The target is cob(I)yrinic acid a,c-diamide adenosyltransferase from Caldimonas thermodepolymerans.

Target sequence: MIVVNTGNGKGKSSSAYGMAVRALGHGMKVGIVQFTRAAQPTGEERFFRRFPQDVRLHVLGDGDAPQAPHAAQVRTAWEVARRMLRDPELGLVLLDEFTTALRAGLLGGQQAIVDLLARPERQHVVITGPDAPPALLAVAHTVTDMGRLKHAFLQGIRAQPGIEM

Starting minibinder sequence: KKEEEKKFFGFDKEWIKSFIKKVLKKFLKKKKKNKDRKKNPQSLENELFDPALVKFHSRYRGKNRNRKDLIALVKLIWKIIKELVKEYIKW

Modelled complex:
């Protein structure tokens, strides 16, 4: 299955990481690529690094020179994701904040669609990020649009550990 | 000859080309009005890809086809878009 969590509300990534946990609970191995990098490791990065035998994790900037341009870091992360999409041992591949790279034109949208469609038959892919391109939504099996009805930041509350980070 | 054309999801190559050409023409009229001449060919190709795939994928799902056929459709659409953009740039 291809699952896309999109929209401007909270829950896109949290829900996707919950699907990764469920896949691990069923004995699947999981690949995770984060197409963003926070100033400090996120709670999910810290958690999933505890399971290196079952989880392959790549965070934007991993394997790049410290001064590498953002576009180069995105291409490196995408090449890691492409190898995961070819690996039949991975039951689920999570592409976190992938739509941002697609919207910026940093990746070929057509190539991404071909790679997603050519993945191992039983492999699931979960994609997160705002403003998912229409072509991605068209080939996805499940699309969830996370609406924003109320947000703590707009109420003056700063980002909280365990909720936003 | 019709059997080969139906191998591509009930479309022939010329029908897909005609549709994509219509989308390209409409898109370029908007760009000319906005005088947005800085975009490179790959940017234009990407912008044409989304609406083309959405159009043809909706007809593909109605035909109950497999992933290999969808991959072939995606590659065909992309090839046609590259050809049309290349012709446009020559002008």
């Amino acid at each position: 299955m291809i699952v896309v969590n999109t929209g401007n509300g909270k829950g896109k990534s949290s829900s996707a990481y919950g699907m990764a946990v469920r896949a691990l609970g069923h004995g699947m191995k999981v690949g995770i690529v984060q197409f963003t990098r926070a100033a400090q490791p996120t709670g999910e990065e810290r958690f999933f690094r505890r399971f290196p035998q079952d989880v392959r994790l790549h965070v934007l900037g991993d394997g790049d020179a410290p001064q590498a341009p953002h576009a180069a870091q995105v291409r490196t992360a995408w090449e890691v994701a492409r190898r995961m999409l070819r690996d039949p041992e991975l039951g689920l591949v999570l592409l976190d904040e992938f739509t941002t790279a697609l919207r910026a034109g940093l990746l070929g949208g057509q190539q991404a669609i071909v790679d997603l469609l050519a993945r191992p038959e039983r492999q699931h892919v979960v994609i997160t990020g705002p403003d998912a391109p229409p072509a991605l939504l068209a080939v996805a099996h499940t699309v969830t649009d996370m609406g924003r009805l109320k947000h703590a930041f707009l109420q003056g509350i700063r980002a909280q550990p365990g909720i936003e980070m | 000859k019709k059997e080969e054309e139906k191998k591509f999801f009930g479309f022939d190559k010329e029908w897909i080309k005609s549709f994509i050409k219509k989308v390209l023409k409409k898109f370029l009229k908007k760009k000319k009005k906005n005088k947005d001449r800085k975009k490179n060919p790959q940017s234009l190709e990407n912008e044409l890809f989304d609406p083309a795939l959405v159009k043809f994928h909706s007809r593909y799902r109605g035909k109950n086809r497999n992933r290999k056929d969808l991959i072939a459709l995606v590659k065909l659409i992309w090839k046609i878009i590259k050809e049309l953009v290349k012709e446009y740039i020559k002008w």

All structures and binding effects described here come from computation, and none has been measured.

## Step 1: F49R, L53I, I71E, K75L

The starting design is the first template, the design to which mutations are applied and compared. On its helix 2, F49R replaces a ring lying against target Q110, I113 and A135, and L53I alters a contact with I113 and A135. On helix 3, I71E changes the partner of target L117 and A118, and K75L that of V114.

The variant ranks far lower and cannot be placed reliably on the target. Putting charges at two largely nonpolar contacts is a likely cause.

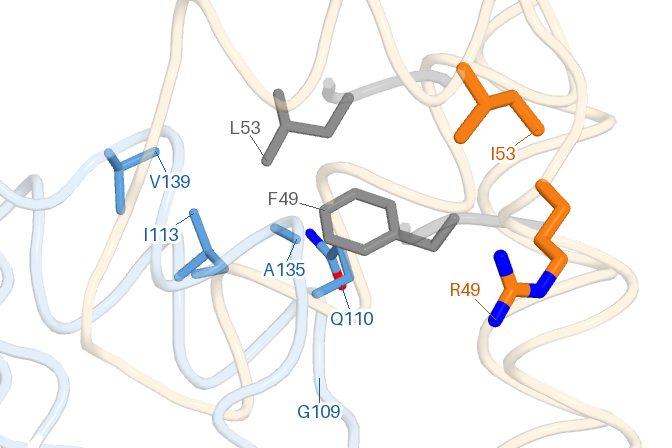
F49R and L53I are laid onto the template's pose, with old side chains gray, new ones orange, and target G109, Q110, I113, A135 and V139 blue. Only one of the repeated predictions is pictured each time, with dashes for its possible hydrogen bonds; the text follows the consensus of the predictions, so the two can differ.

## Step 2: F49D, D50V, V74N, W78S

F49D replaces the same ring, and D50V changes its neighbor, which rests on target P134 and A135. V74N alters a contact with target I113, while W78S replaces a hydrogen-bonding partner of Q110.

The set is predicted to weaken binding greatly. No dependable complex emerges, probably because three hydrophobic side chains become small and polar.

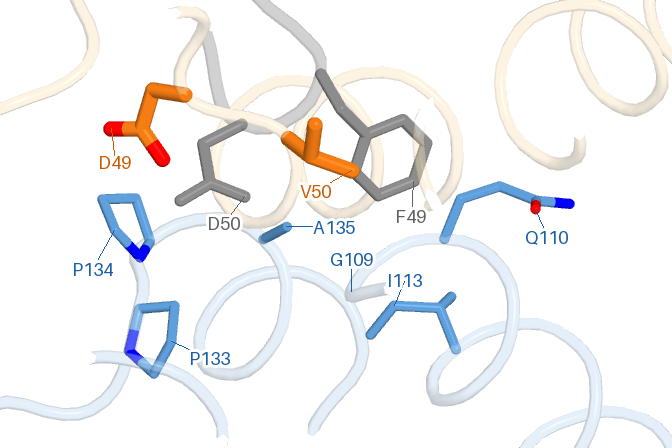
F49D and D50V are overlaid on the template's pose near target Q110, I113, P134 and A135.

## Step 3: F49A, L53A, I71N, V74I

F49A and L53A shorten the side chains covering target I113 and A135. I71N brings an amide to target L117 and A118, and V74I adds a carbon beside I113.

This is a much poorer predicted binder, with no clear binding mode. No charge is added, so lost nonpolar surface may be explanation enough.

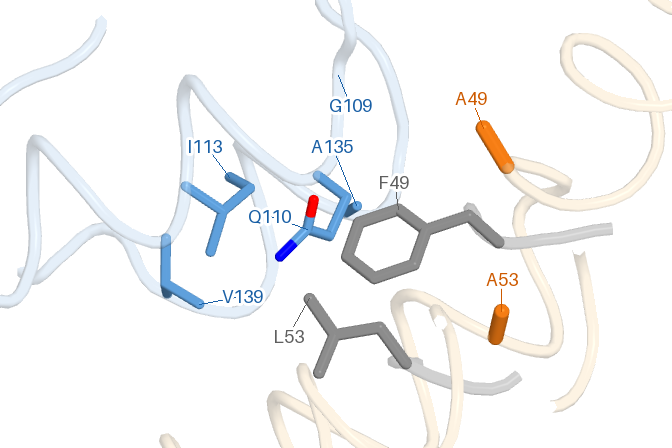
F49A and L53A appear on the template's pose with target Q110, I113, A135 and V139.

## Step 4: L53E, K75L

L53E puts an acid where leucine meets target I113 and A135, and K75L removes the charge next to V114.

The pair is predicted to destabilize the complex severely, leaving its geometry uncertain. Burying a carboxylate is plausibly the main cost, although K75L is not tested alone.

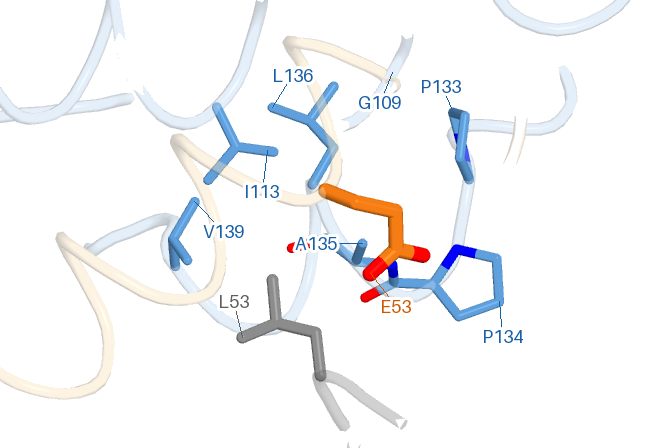
L53E is set on the template's pose among target I113, P134, A135 and V139.

## Step 5: H57F, K75Y

H57F replaces a helix 2 histidine that touches target A138 and V139 and hydrogen-bonds to the A138 backbone. K75Y offers a ring to target V114.

The rank is about unchanged, and the template stays. F57 contacts target L117 and V139, and Y75 keeps V114. Binder R61 gains a hydrogen bond to the V139 backbone, while R67 and L70 lose their contacts with target L117. Gains and losses may cancel.

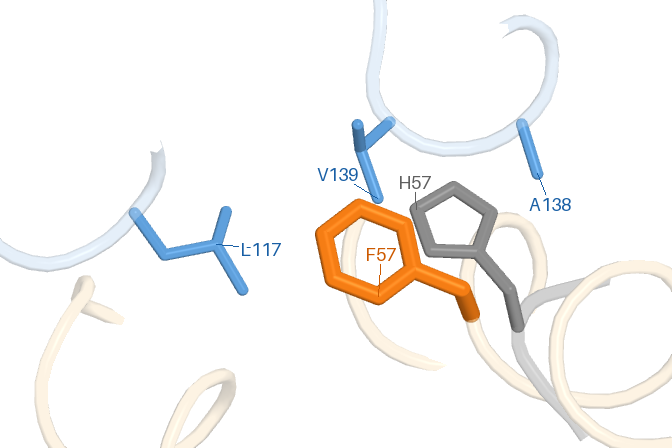
H57F is shown with target L117, A138 and V139.

## Step 6: L28I, K55Y

L28I on helix 1 and K55Y on helix 2 change residues that have no persistent contact with the target.

The variant ranks higher and becomes the template. Neither new residue engages the target, so the contacts do not explain the gain.

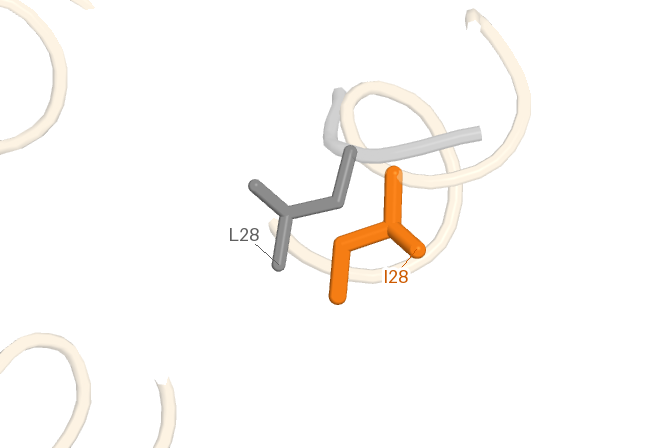
L28I is shown, with no target residue near enough to draw.

## Step 7: F27Y, D50Q, H57F, W78M

F27Y lies off the interface on helix 1. D50Q changes a contact with target P134, H57F the residue on A138 and V139, and W78M the ring against Q110.

Together they are predicted to strengthen binding, and all four carry forward. Q50 keeps target P134 and hydrogen-bonds to the A135 backbone. F57 spans target L117, A138 and V139, and M78 reaches both Q110 and V114. Binder R61, R67 and L70 shift their contacts as in step 5. Since H57F brings no net gain there, the new Q50 bond or the wider reach of M78 may contribute, but neither is isolated.

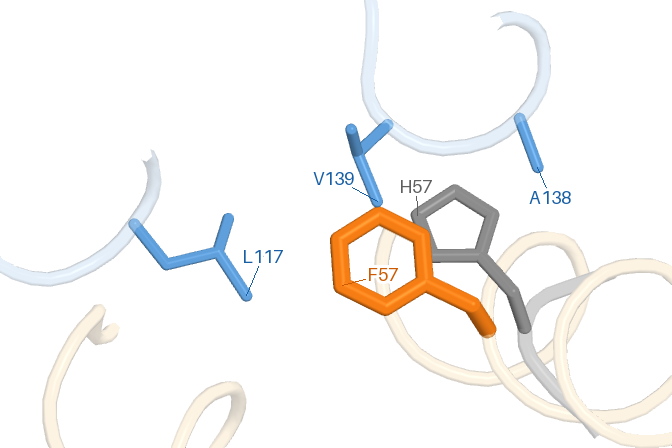
H57F is drawn beside target L117, A138 and V139.

## Step 8: Q50F, I71Y

Q50F exchanges the amide at target P134 and A135 for a ring. I71Y places another ring at L117 and A118.

By the score, the result is far inferior, and its placement is unreliable. Phenylalanine cannot supply the side-chain hydrogen bond, and tyrosine may fit poorly against the target helix.

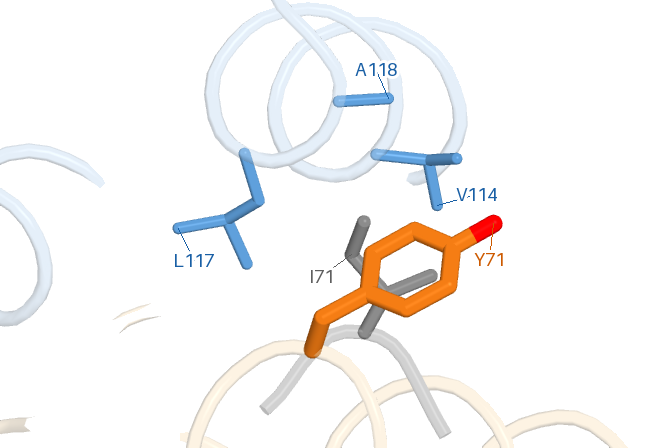
I71Y is shown with target V114, L117 and A118.

## Step 9: F49W, Q50Y, R67Y, L70M

F49W and Q50Y enlarge the two neighbors on target A135. On helix 3, R67Y replaces an arginine hydrogen-bonded to the backbone of target loop residues R119, P120 and E121, and L70M alters a marginal contact with L117.

The design ranks far lower, without a trustworthy pose. Crowding near A135 and loss of the loop bonds are both possible reasons.

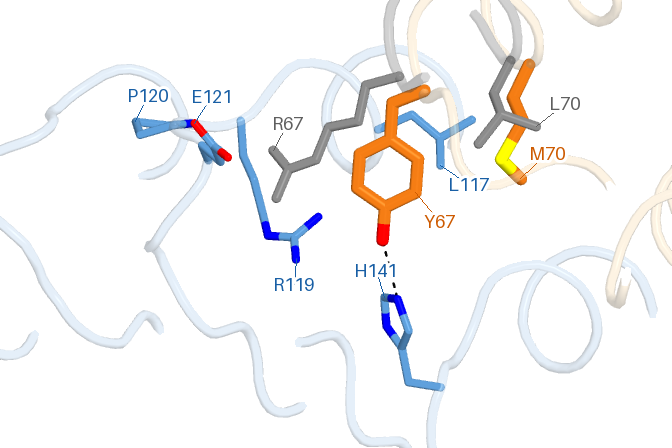
R67Y and L70M appear with target L117, R119, P120 and E121.

## Step 10: E45D, Q50L, R67Y, K75R

E45D shortens a helix 2 residue that only grazes target Q110, and K75R changes the contact with V114. Q50L and R67Y replace the hydrogen-bonding partners of target A135 and the R119 loop.

Predicted binding weakens sharply, and no clear arrangement is found. E45D and K75R are chemically conservative, so suspicion falls mainly on the other two.

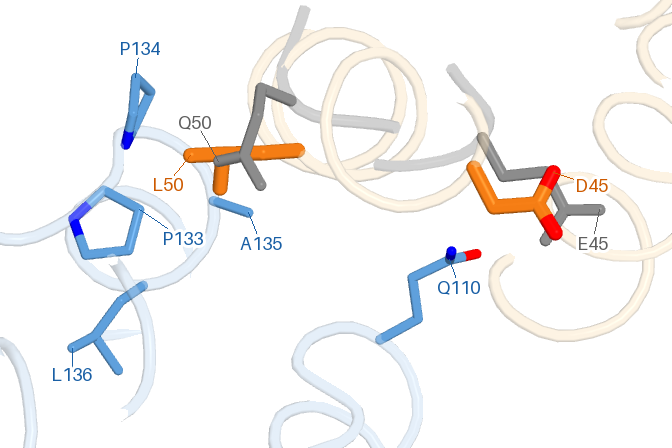
Q50L and E45D are laid onto the template's pose near target Q110, P134 and A135.

## Step 11: F49S, R61E, I71L, V74I

F49S removes the ring from target Q110, I113 and A135. R61E reverses the charge of a binder loop residue bonded to the backbone of target A138, V139 and A140. I71L reshapes the contact with L117 and A118, and V74I the one with I113.

A far poorer predicted binder results, with no settled position. Serine covers little surface and glutamate cannot donate hydrogen bonds to backbone carbonyls, either of which could account for this.

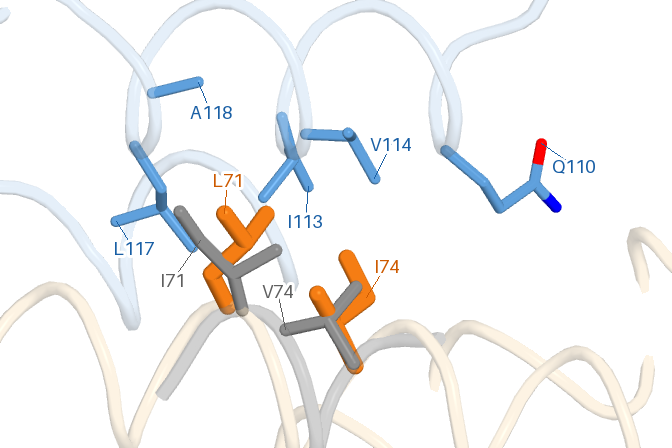
I71L and V74I are shown with target I113, V114, L117 and A118.

## Step 12: R37K, L53V, R67K, I89F

R37K in a loop and I89F on helix 3 lie off the interface. L53V shortens the residue on target I113 and A135. R67K replaces the arginine that bonds to the target loop while sitting near the positive charge of R119.

This design is superior by the score and becomes the template. V53 retains only target A135. K67 lies along target L117 and A118 and hydrogen-bonds to the backbone of A118 and R119, without the close approach of like charges. Reduced repulsion may help, though the credit belongs to the whole set.

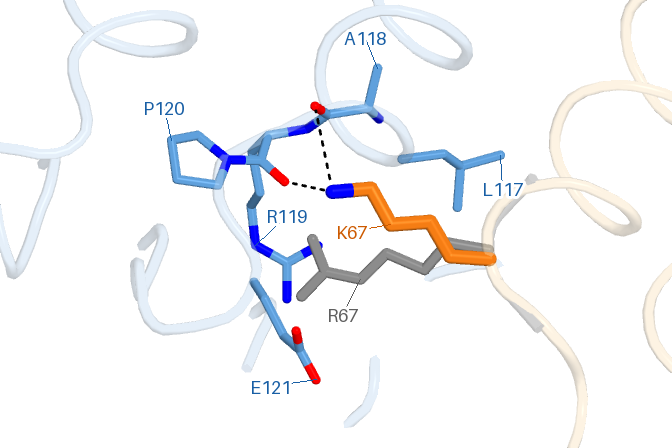
R67K is drawn with target L117, A118, R119, P120 and E121.

## Step 13: F49Y, Q50I, F57N, M78L

F49Y adds a hydroxyl near target I113, and Q50I removes the amide bonded to A135. F57N replaces the ring across target L117, A138 and V139, and M78L branches the side chain on Q110 and V114.

The mutations are predicted to destabilize the complex greatly, and its structure is uncertain. Losing both the F57 ring and the Q50 hydrogen bond is a reasonable explanation.

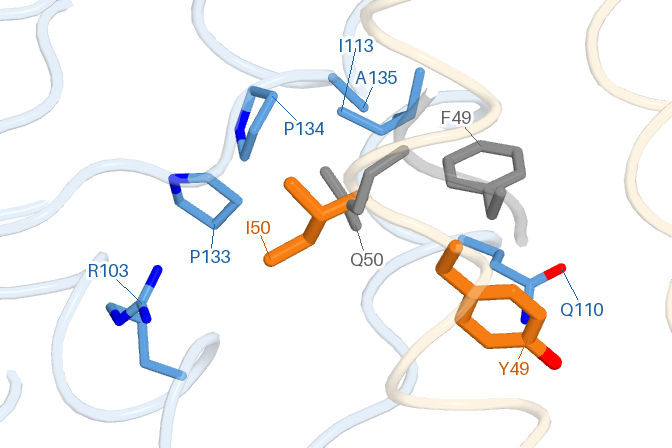
Q50I and F49Y are overlaid on the template's pose with target Q110, I113, P134 and A135.

## Step 14: F49W, Q50E, K67Q, I71L

F49W enlarges the ring on target I113, and Q50E adds a charge at P134 and A135. K67Q neutralizes the lysine bonded to target A118 and R119, and I71L moves the side-chain branch over L117 and A118.

The variant ranks far lower. All four new residues still contact the target, with Q67 bonding to R119 and L71 extending to V114. However, binder V53, K75 and M78 lose target A135, V114 and Q110 respectively, suggesting that the new shapes disturb their neighbors' fit.

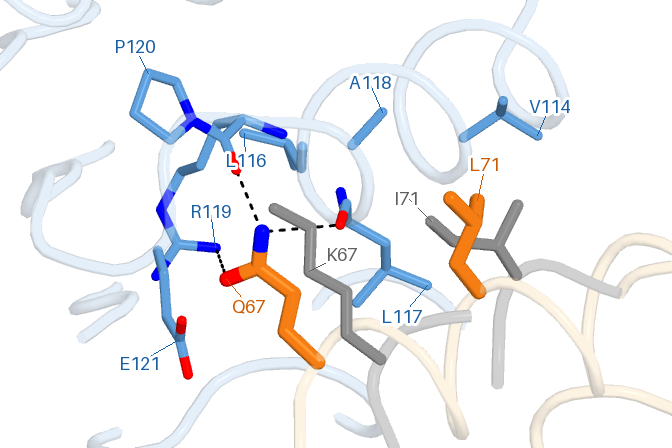
K67Q and I71L appear with target V114, L117, A118 and R119.

## Step 15: D69L, L84I

D69L and L84I change two helix 3 residues that make no lasting contact with the target.

The pair is far inferior by the score and gives no reliable complex. Interface contacts offer no explanation; an effect on the binder's own fold is possible.

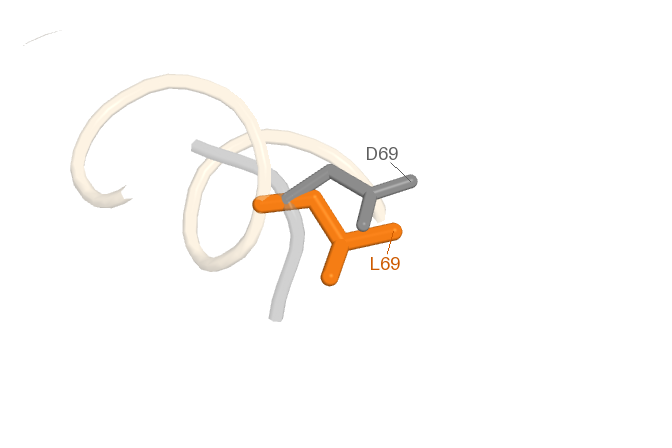
D69L is shown, with no target residue within drawing range.

## Step 16: F57L, I71L

F57L makes the residue on target L117, A138 and V139 aliphatic, and I71L puts an isomer against L117 and A118.

These two mutations are predicted to weaken binding greatly. L57 no longer reaches target L117, while L71 adds V114. Binder K67 stops lying against target A118 and approaches the like charge of R119. Either the shorter reach at 57 or the displaced lysine could be responsible.

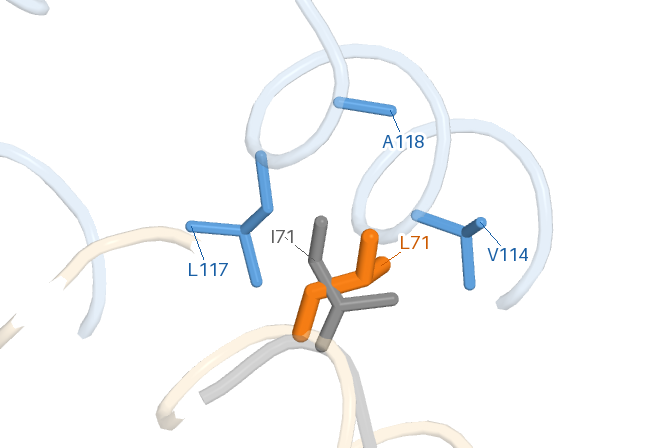
I71L is drawn beside target V114, L117 and A118.

## Step 17: K1G, N66S, I71V, M78R

K1G and N66S alter loop residues off the interface. I71V trims the contact with target L117 and A118, and M78R adds a charge at Q110 and V114.

Predicted binding is about the same, so the template is kept. V71 holds both contacts, perhaps because valine shares isoleucine's branch at the beta carbon. R78 gives up target V114 but hydrogen-bonds to Q110 and Q111, apparently an even trade.

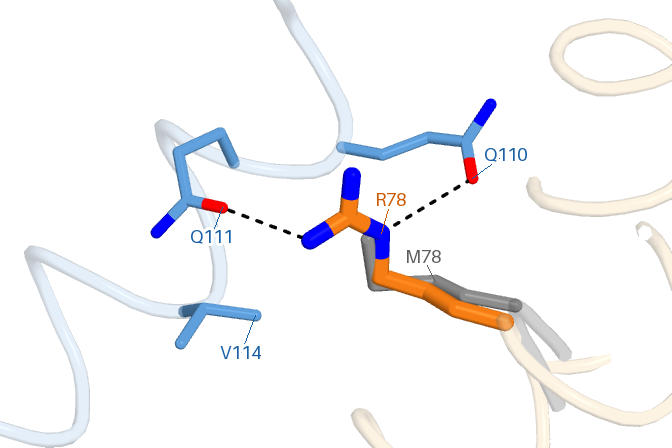
M78R is shown with target Q110, Q111 and V114.

## Step 18: F57I, I71M, K75I, M78N

F57I replaces the ring spanning target L117, A138 and V139, and I71M unbranches the residue on L117 and A118. K75I changes a partner of target V114, and M78N the one shared by Q110 and V114.

The design is a much poorer predicted binder. M71 and I75 keep their partners, but I57 touches only target A138 and N78 only Q110. Binder K67 again nears the charge of target R119. Thinner nonpolar coverage and renewed repulsion probably both contribute.

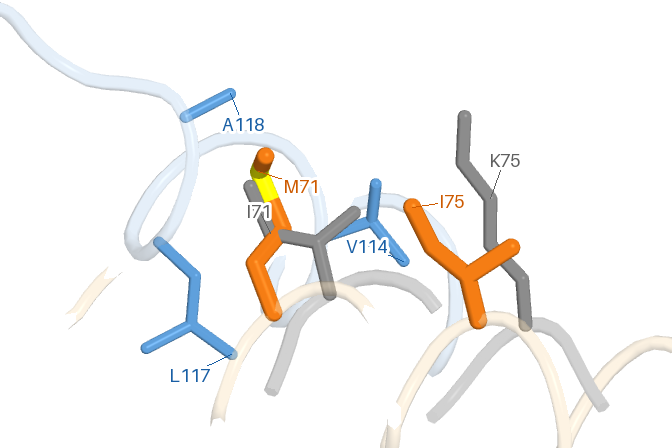
I71M and K75I appear with target V114, L117 and A118.

## The resulting design

The best design comes from step 12 and ranks far higher than the start, with a confidently predicted interface. It carries F27Y, L28I, R37K, D50Q, L53V, K55Y, H57F, R67K, W78M and I89F.

Final sequence: KKEEEKKFFGFDKEWIKSFIKKVLKKYIKKKKKNKDKKKNPQSLENELFQPAVVYFFSRYRGKNRNKKDLIALVKLIMKIIKELVKEYFKW

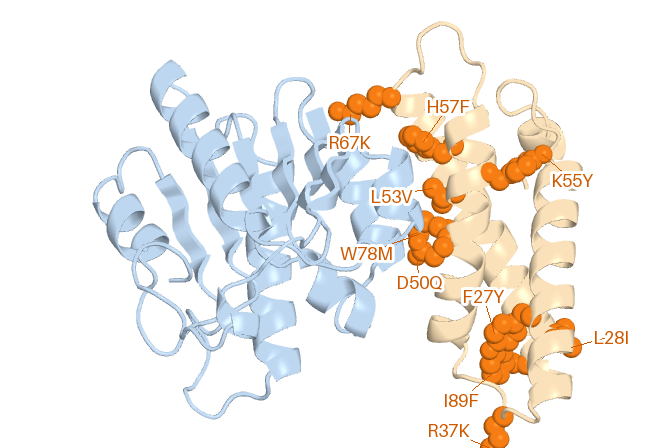
The whole final complex is shown with the target pale blue, the binder pale orange, and side chains that differ from the start as orange spheres.

The predictions favor a mostly nonpolar face on binder helices 2 and 3. Phenylalanine at 49 covers target Q110, I113 and A135, and an aromatic ring at 57 bridges L117 to A138 and V139. A beta-branched isoleucine or valine at 71 suits target L117 and A118, while valines at 53, 54 and 74 fill in against A135, P134 and L117.

Around this face, they favor hydrogen bonds to the target backbone: glutamine at 50 for A135, and lysine at 67 for A118 and R119, held clear of the R119 charge. Binder positions 75 and 78, on target V114 and Q110, hold lysine and methionine but also appear to accept tyrosine and arginine respectively.

Designs rank far lower when they replace F49, put charges on the nonpolar face, remove the ring at 57, abandon beta branching at 71 or make position 50 hydrophobic. These preferences are inferred from grouped mutations, and residues off the interface also deserve care, since they can move predicted binding in either direction.